Student: The target is an IS110 family transposase from Pedobacter: MKRWNVILGVDVSKLTLDVSSAFRGIHLQINNNRQGFAFFMKWCKNHRLDLQSTLVVMEHTGGYEHQFCQFCESINVDYLRVSGLEIKNSMGIVRGKTDKDDSYRISKYGEQRVDELIPSPRLNQ

The starting binder is: MEKKVTKEELEELLKKVPESDRKIIKAFYEKNGGSKEQFQYLLAFLYAAEYAKNPEQIEKVAELIFDDNDERFLSMLKIFIKAKKKQ

The two are predicted to dock like this:
């Protein structure tokens, strides 16, 4: 049985997050702040995403991802931070220049590897 | 299949949160029968309430997260919101 039924790919910027599920064909852009995270929760509810079996996959961005990681920890949602180089090496160079396209690529990365992914440790462990 | 927060897990959570949050957490637990999924939405609300600038922001988050018509819980929520960000 798969550990996660939902893989969300997150493209992290200073001011925004783009969240996608390639499998479900859905996407949301939110502000990279606590108000945006409330919209993320509403979006998850509207799409009936099972957060108990969700893995959030995002790239390391040198710190901009930390707020969302802390949020995921606070609500007990597993996440995985991967290097951009690892995604690039696994997926190849992709033409698509939007944050939405990048979030889709990250979602596909996780979906293709769902059986082997291990969540990142918490930031303050 | 819906997973549950055990009483042991609830007590562990209560030790980690400010005393001001404990009453609404206990009330929510009793109301919802300990559903872990419902608890994730409560935890998201509490996270947003801690970092909100004013009660209006907390109210907006509550409206986004909770579809709830339980008047007792909603009354407790309004009291919590006013107390949380009162200067």
């Amino acid at each position: 049985m798969k550990r996660w039924n939902v893989i969300l790919g997150v493209d992290v910027s200073k001011l925004t997050l783009d969240v996608s599920s390639a499998f479900r064909g859905i996407h949301l852009q939110i502000n990279n702040n606590r108000q945006g995270f409330a919209f993320f929760m509403k979006w998850c509810k509207n799409h009936r995403l099972d957060l108990q079996s969700t893995l959030v996959v995002m790239e390391h961005t040198g710190g901009y991802e930390h707020q969302f990681c802390q949020f995921c920890e606070s609500i007990n949602v597993d996440y995985l931070r991967v290097s951009g180089l690892e995604i690039k090496n696994s997926m190849g160079i992709v033409r698509g220049k939007t944050d939405k396209d990048d979030s889709y690529r990250i979602s596909k990365y996780g979906e293709q590897r769902v059986d082997e992914l291990i969540p990142s440790p918490r930031l303050n462990q | 299949m819906e997973k549950k927060v055990t009483k042991e897990e609830l007590e562990e959570l209560l030790k980690k949160v400010p005393e001001s949050d404990r009453k609404i957490i206990k009330a929510f637990y009793e109301k919802n029968g300990g559903s872990k999924e419902q608890f994730q939405y409560l935890l998201a609300f509490l996270y947003a309430a801690e970092y909100a600038k004013n009660p209006e922001q907390i109210e907006k988050v509550a409206e986004l997260i909770f579809d709830d018509n339980d008047e007792r819980f909603l009354s407790m929520l309004k009291i919590f919101i006013k107390a949380k960000k009162k200067q």

Tutor: Every structure and binding outcome here comes from prediction, and none from measurement.

Student: Is the binder with A44W, Y47Q and Y51W predicted to improve on the start?

Tutor: No, it is a large step backward, with no reliable placement on the target. Binder A44 originally sits against target M41 and F71, where tryptophan may not fit, and Y47Q removes a ring lying on target R34, F71 and S74. No single mutation can be blamed. The start remains the parent, meaning the best design so far.

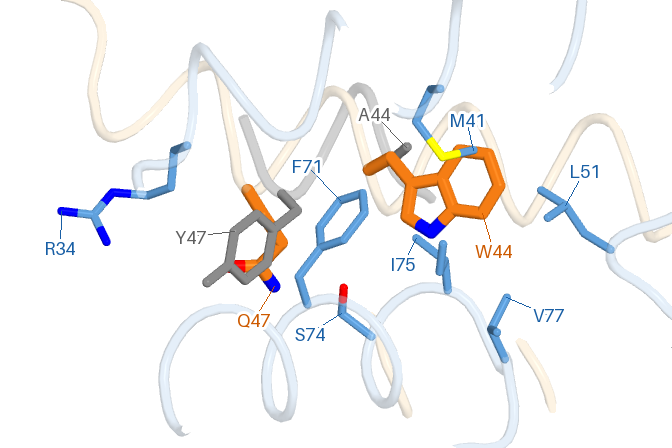
Y47Q and A44W near target R34, M41 and F71, with old side chains gray, new ones orange and target residues blue. Dashes in these pictures mark polar contacts in a single prediction; the text goes by what most predictions agree on, which may be fewer bonds.

Student: Are Y41F, Y47E and L64K harmful or helpful together?

Tutor: Very harmful, apparently, and no convincing complex emerges. Binder Y41 loses the hydroxyl that probably makes its hydrogen bond to the backbone of target K45. Charges also replace binder Y47 and L64, which may suit their aromatic partners, target F71 and F39, poorly.

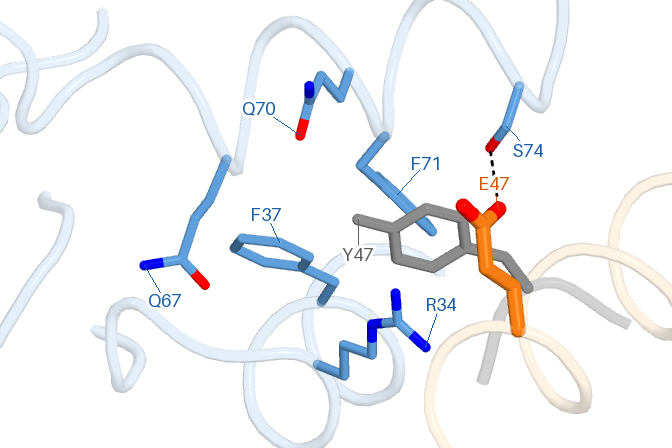
Y47E beside target R34, F37, F71 and S74.

Student: Does K82E compromise predicted binding relative to the parent?

Tutor: No, it matches it. Neither side chain keeps contact with the target from this spot in helix 5, which may be why reversing the charge is tolerated. The parent stays.

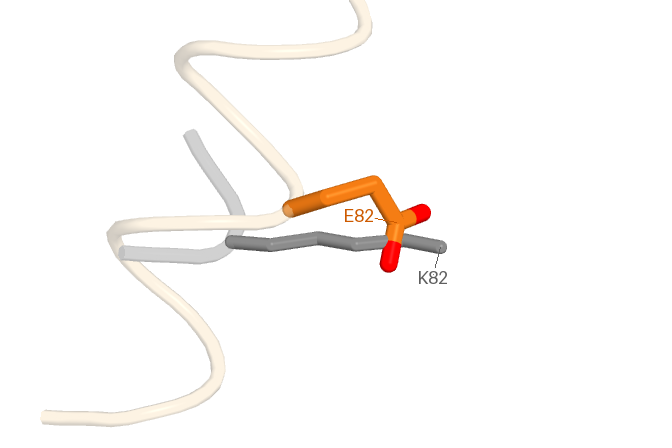
K82E, with no target residue close enough to draw.

Student: Is the design with Q57N, L64M and I65D expected to be an improvement?

Tutor: No, it is far worse, and its pose is uncertain. Binder L64 and I65 in helix 4 normally rest on target F39, K42 and M41. Pressing an aspartate against methionine could be costly, though that mutation is not isolated.

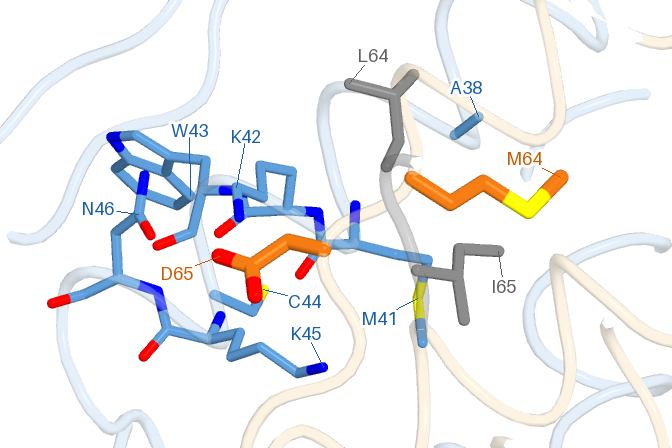
L64M and I65D near target A38, M41, K42 and K45.

Student: Do E37Q, Q40R and Y47H hurt or help?

Tutor: They are predicted to hurt. Binder Q37 gains a hydrogen bond to the backbone of target L49, and H47 gains one to target R34. But position 40 loses its bond to target Q52, position 47 leaves target S74, and binder K16 nears the similarly charged target R122. Those costs may outweigh the gains.

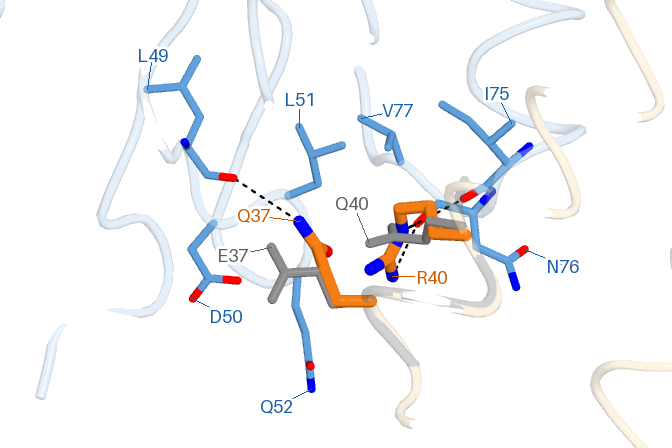
Q40R and E37Q near target L49, L51, Q52 and N76.

Student: Does V17N weaken modelled binding?

Tutor: No, it comes out about level. This loop position has no lasting target contact either way. Binder I65 picks up packing on target A38, but the mutation is not kept.

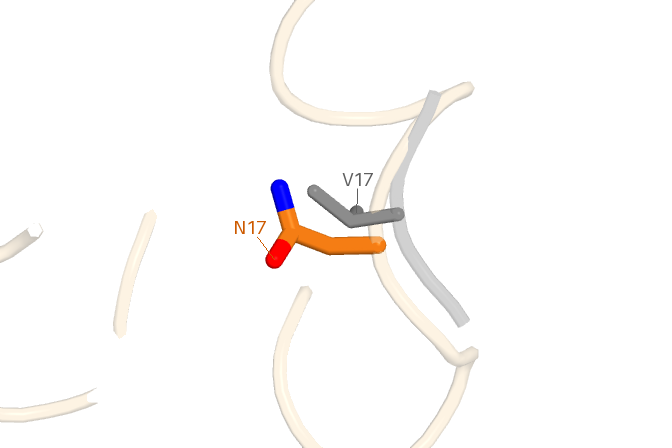
V17N, with no target residue in drawing range.

Student: Is K16N predicted to beat the parent?

Tutor: Yes, it is an improvement and becomes the parent. Neither version of this loop residue holds onto the target, so the effect seems indirect. Binder L13 now meets target N76, and Y41 adds a hydrogen bond to the backbone of target M41. Shedding positive charge may help, although binder K15 now approaches target R122.

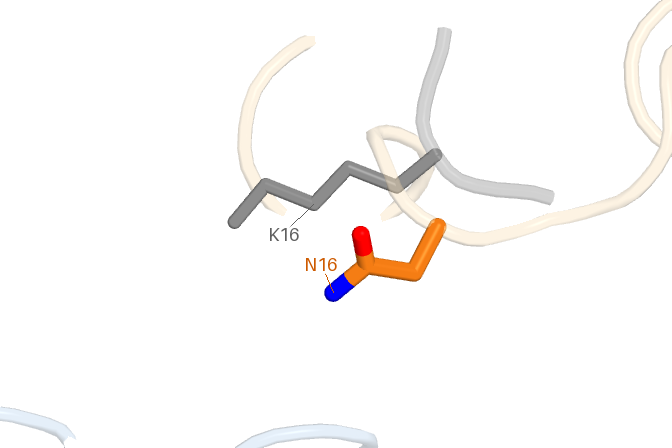
K16N, with no target residue near enough to show.

Student: Is K36E harmful or helpful?

Tutor: Very harmful, by the prediction. Binder E36 keeps the lysine's packing on target Q52 and adds hydrogen bonds to target Q52 and N76. Elsewhere, however, binder D67 loses its salt bridge to target K45. These contacts do not readily explain so large a drop.

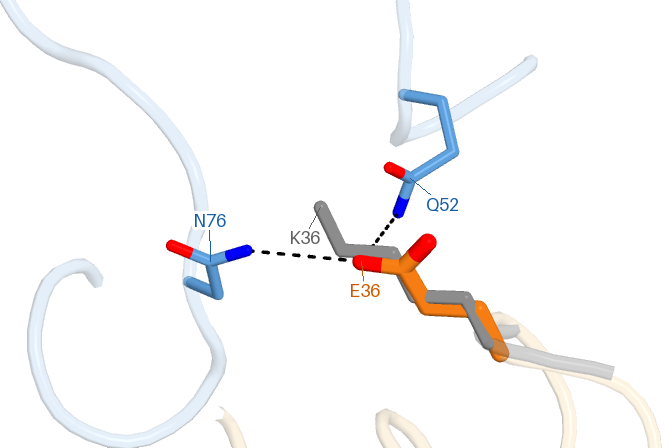
K36E beside target Q52 and N76.

Student: Does Q40R alone compromise expected binding?

Tutor: Yes, severely, leaving no trustworthy pose. Binder Q40 lies against target L51 and hydrogen-bonds to the backbone of target I75 and N76. Longer, charged arginine may fit less well. It did reach that backbone alongside E37Q and Y47H, but that design also lost ground.

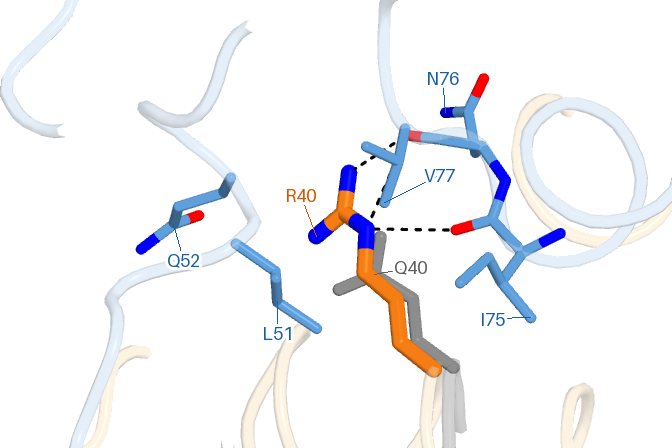
Q40R among target L51, Q52, I75 and N76.

Student: Are Y41L, E63D and F66W a predicted improvement?

Tutor: No, a large step backward, and the binder cannot be placed with confidence. Binder E63 and F66 have little or no target contact, whereas Y41 covers target M41, K45 and L51 and bonds to the backbone there. Losing its ring and hydroxyl is the likeliest cause.

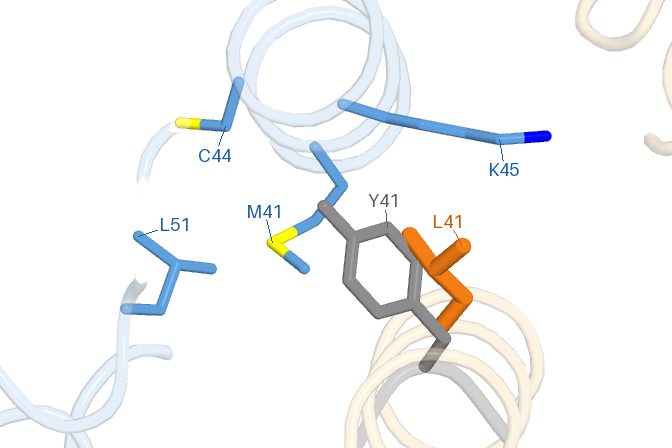
Y41L near target M41, C44, K45 and L51.

Student: Are Y47F, Y51N and D67I harmful or helpful?

Tutor: Helpful, apparently, and all three pass into the parent. Binder F47 retains the tyrosine's contacts with target R34, F37, F71 and S74 and adds Q70, suggesting that the ring matters and the hydroxyl is dispensable. Binder N51 still leans on target R34, while I67 gives up the salt bridge to target K45. The credit belongs to the set.

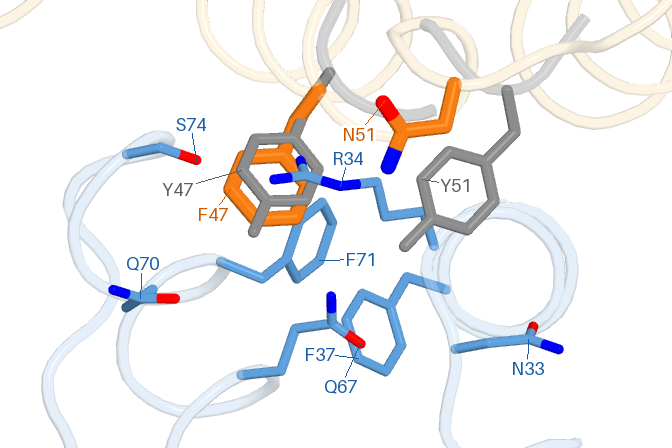
Y47F and Y51N near target R34, F37, Q70 and F71.

Student: Does M76A compromise computed binding?

Tutor: Yes, greatly. Neither residue at this helix 5 position steadily touches the target, and the binder even gains packing on target K42 and K45, so the contacts offer no explanation. Perhaps methionine supports the binder's own fold.

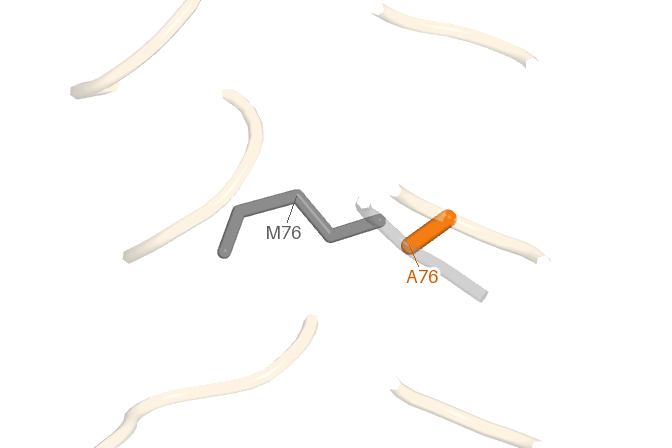
M76A, with no target residue close enough to appear.

Student: Should A48D, A52V and Q57R be expected to improve on the parent?

Tutor: No, the design is far worse and finds no dependable docking. Binder A48 and A52 only graze the target around Q35, the residue that binder Q57 rests on. Added bulk or charge may be hard to accommodate along that target helix.

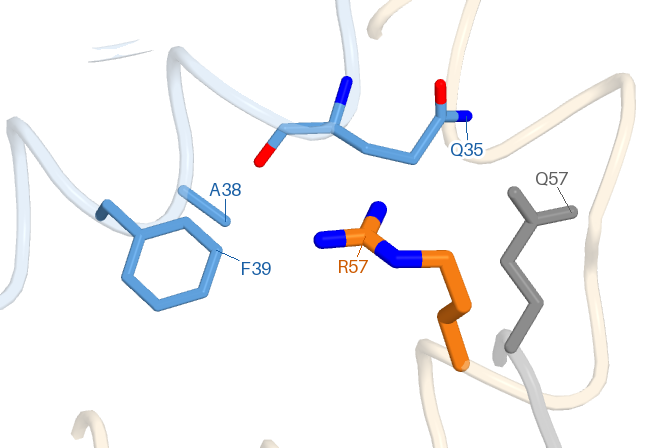
Q57R near target Q35, A38 and F39.

Student: Does Y41T hurt or help?

Tutor: It hurts badly in the prediction. Binder T41 manages a hydrogen bond to target K45 but loses the tyrosine's packing on target M41, K45 and L51. Binder Q40 also lets go of the backbone of target N76. A hydroxyl on a short side chain seems no substitute for the ring.

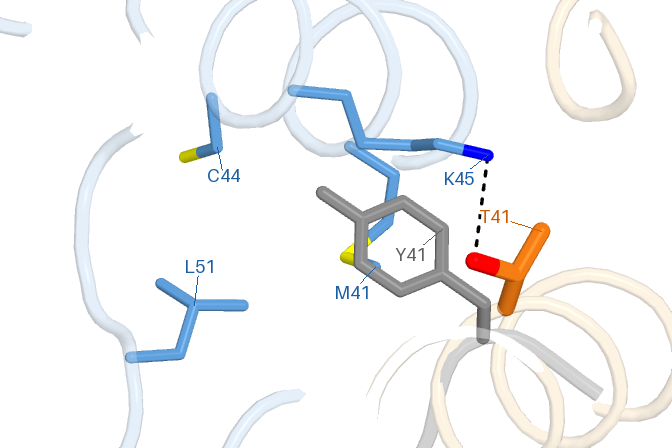
Y41T beside target M41, C44, K45 and L51.

Student: Do K60E, S75A and L77Y compromise predicted binding?

Tutor: No, they improve it, and this design becomes the parent. Binder position 60 goes from brushing target F39 to brushing target Q35, while positions 75 and 77 form no stable target contact. Elsewhere, binder E37 gains a salt bridge to target K45, which may offset Q40 losing its bond to target N76. Which mutation is responsible is unclear.

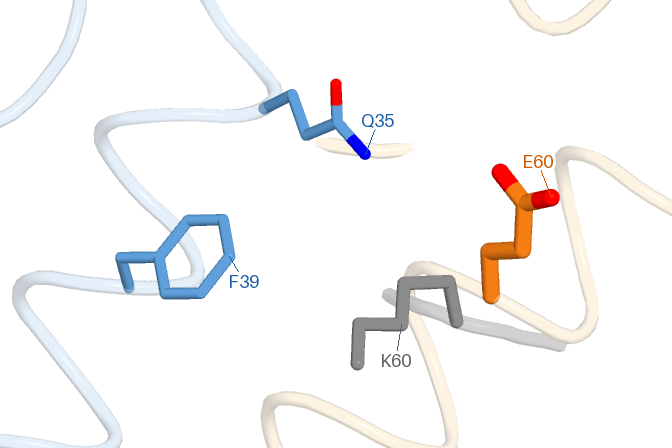
K60E near target Q35 and F39.

Student: Is N16S predicted to be an improvement?

Tutor: No, a large step backward. The binder's loop residue trades a faint contact with target N124 for faint ones with target S74 and N76. Binder L43 gains packing on target I75, but L13 leaves target N76 and E37 loses its bridge to target K45. The loop may influence how the binder seats.

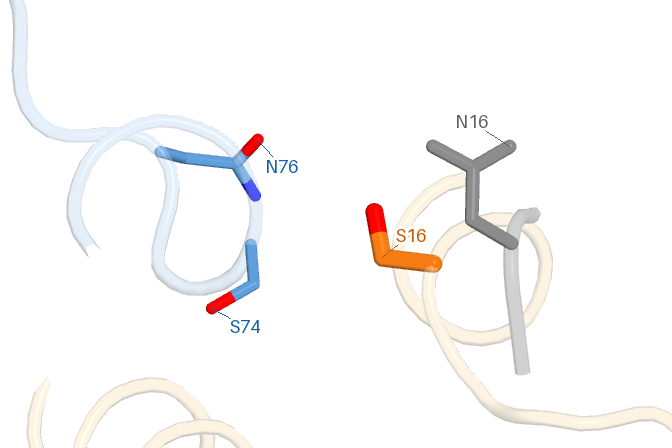
N16S near target S74 and N76.

Student: Are F39I, Y41T and I67D harmful or helpful?

Tutor: Harmful, apparently. Binder T41 only skims target M41 and K45, where tyrosine packs and hydrogen-bonds, echoing the loss with Y41T alone. Binder I39 stays off the interface, D67 hardly reaches target K45, and E37 loses its salt bridge to that lysine.

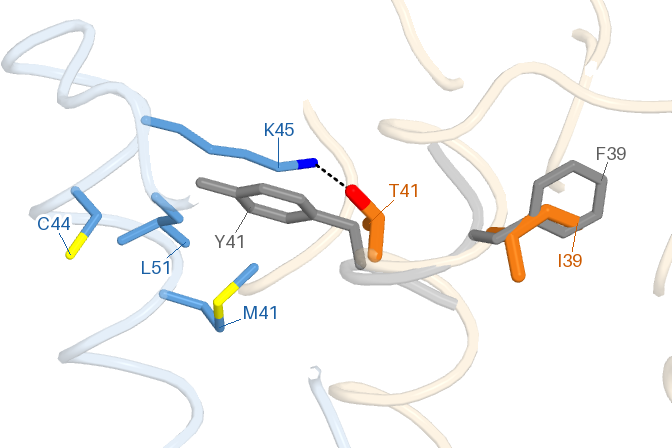
Y41T and F39I with target M41, C44, K45 and L51.

Student: Which design is best overall?

Tutor: The one carrying K16N, Y47F, Y51N, K60E, D67I, S75A and L77Y. It is predicted to be far better than the start, with a confidently modelled interface: MEKKVTKEELEELLKNVPESDRKIIKAFYEKNGGSKEQFQYLLAFLFAAENAKNPEQIEEVAELIFIDNDERFLAMYKIFIKAKKKQ

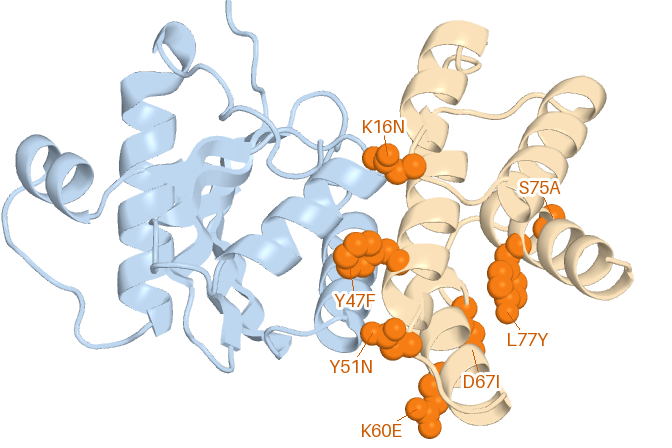
The final complex, with the target pale blue, the binder pale orange and side chains that differ from the start as orange spheres.

Student: What does this target want from a binder?

Tutor: The predictions favor an interface centered on binder helix 3. That means tyrosine at 41 to pack and hydrogen-bond at target M41 and K45, a phenyl ring at 47 against target R34, F37 and F71, glutamine at 40 for the backbone of target I75, and lysine at 36 beside target Q52. A small residue at 44 and hydrophobic ones at 64 and 65 also seem preferred, though that evidence comes from combined mutations. Around this core, binder E12, E37, E50 and D68 pair with target R122, K45, R34 and K42, respectively.

The predictions disfavor shrinking binder Y41, arginine at 40, glutamate at 36 and, less certainly, charges at 47, 64 or 65. They also favor keeping binder N16 and M76, which matter despite having little or no contact with the target.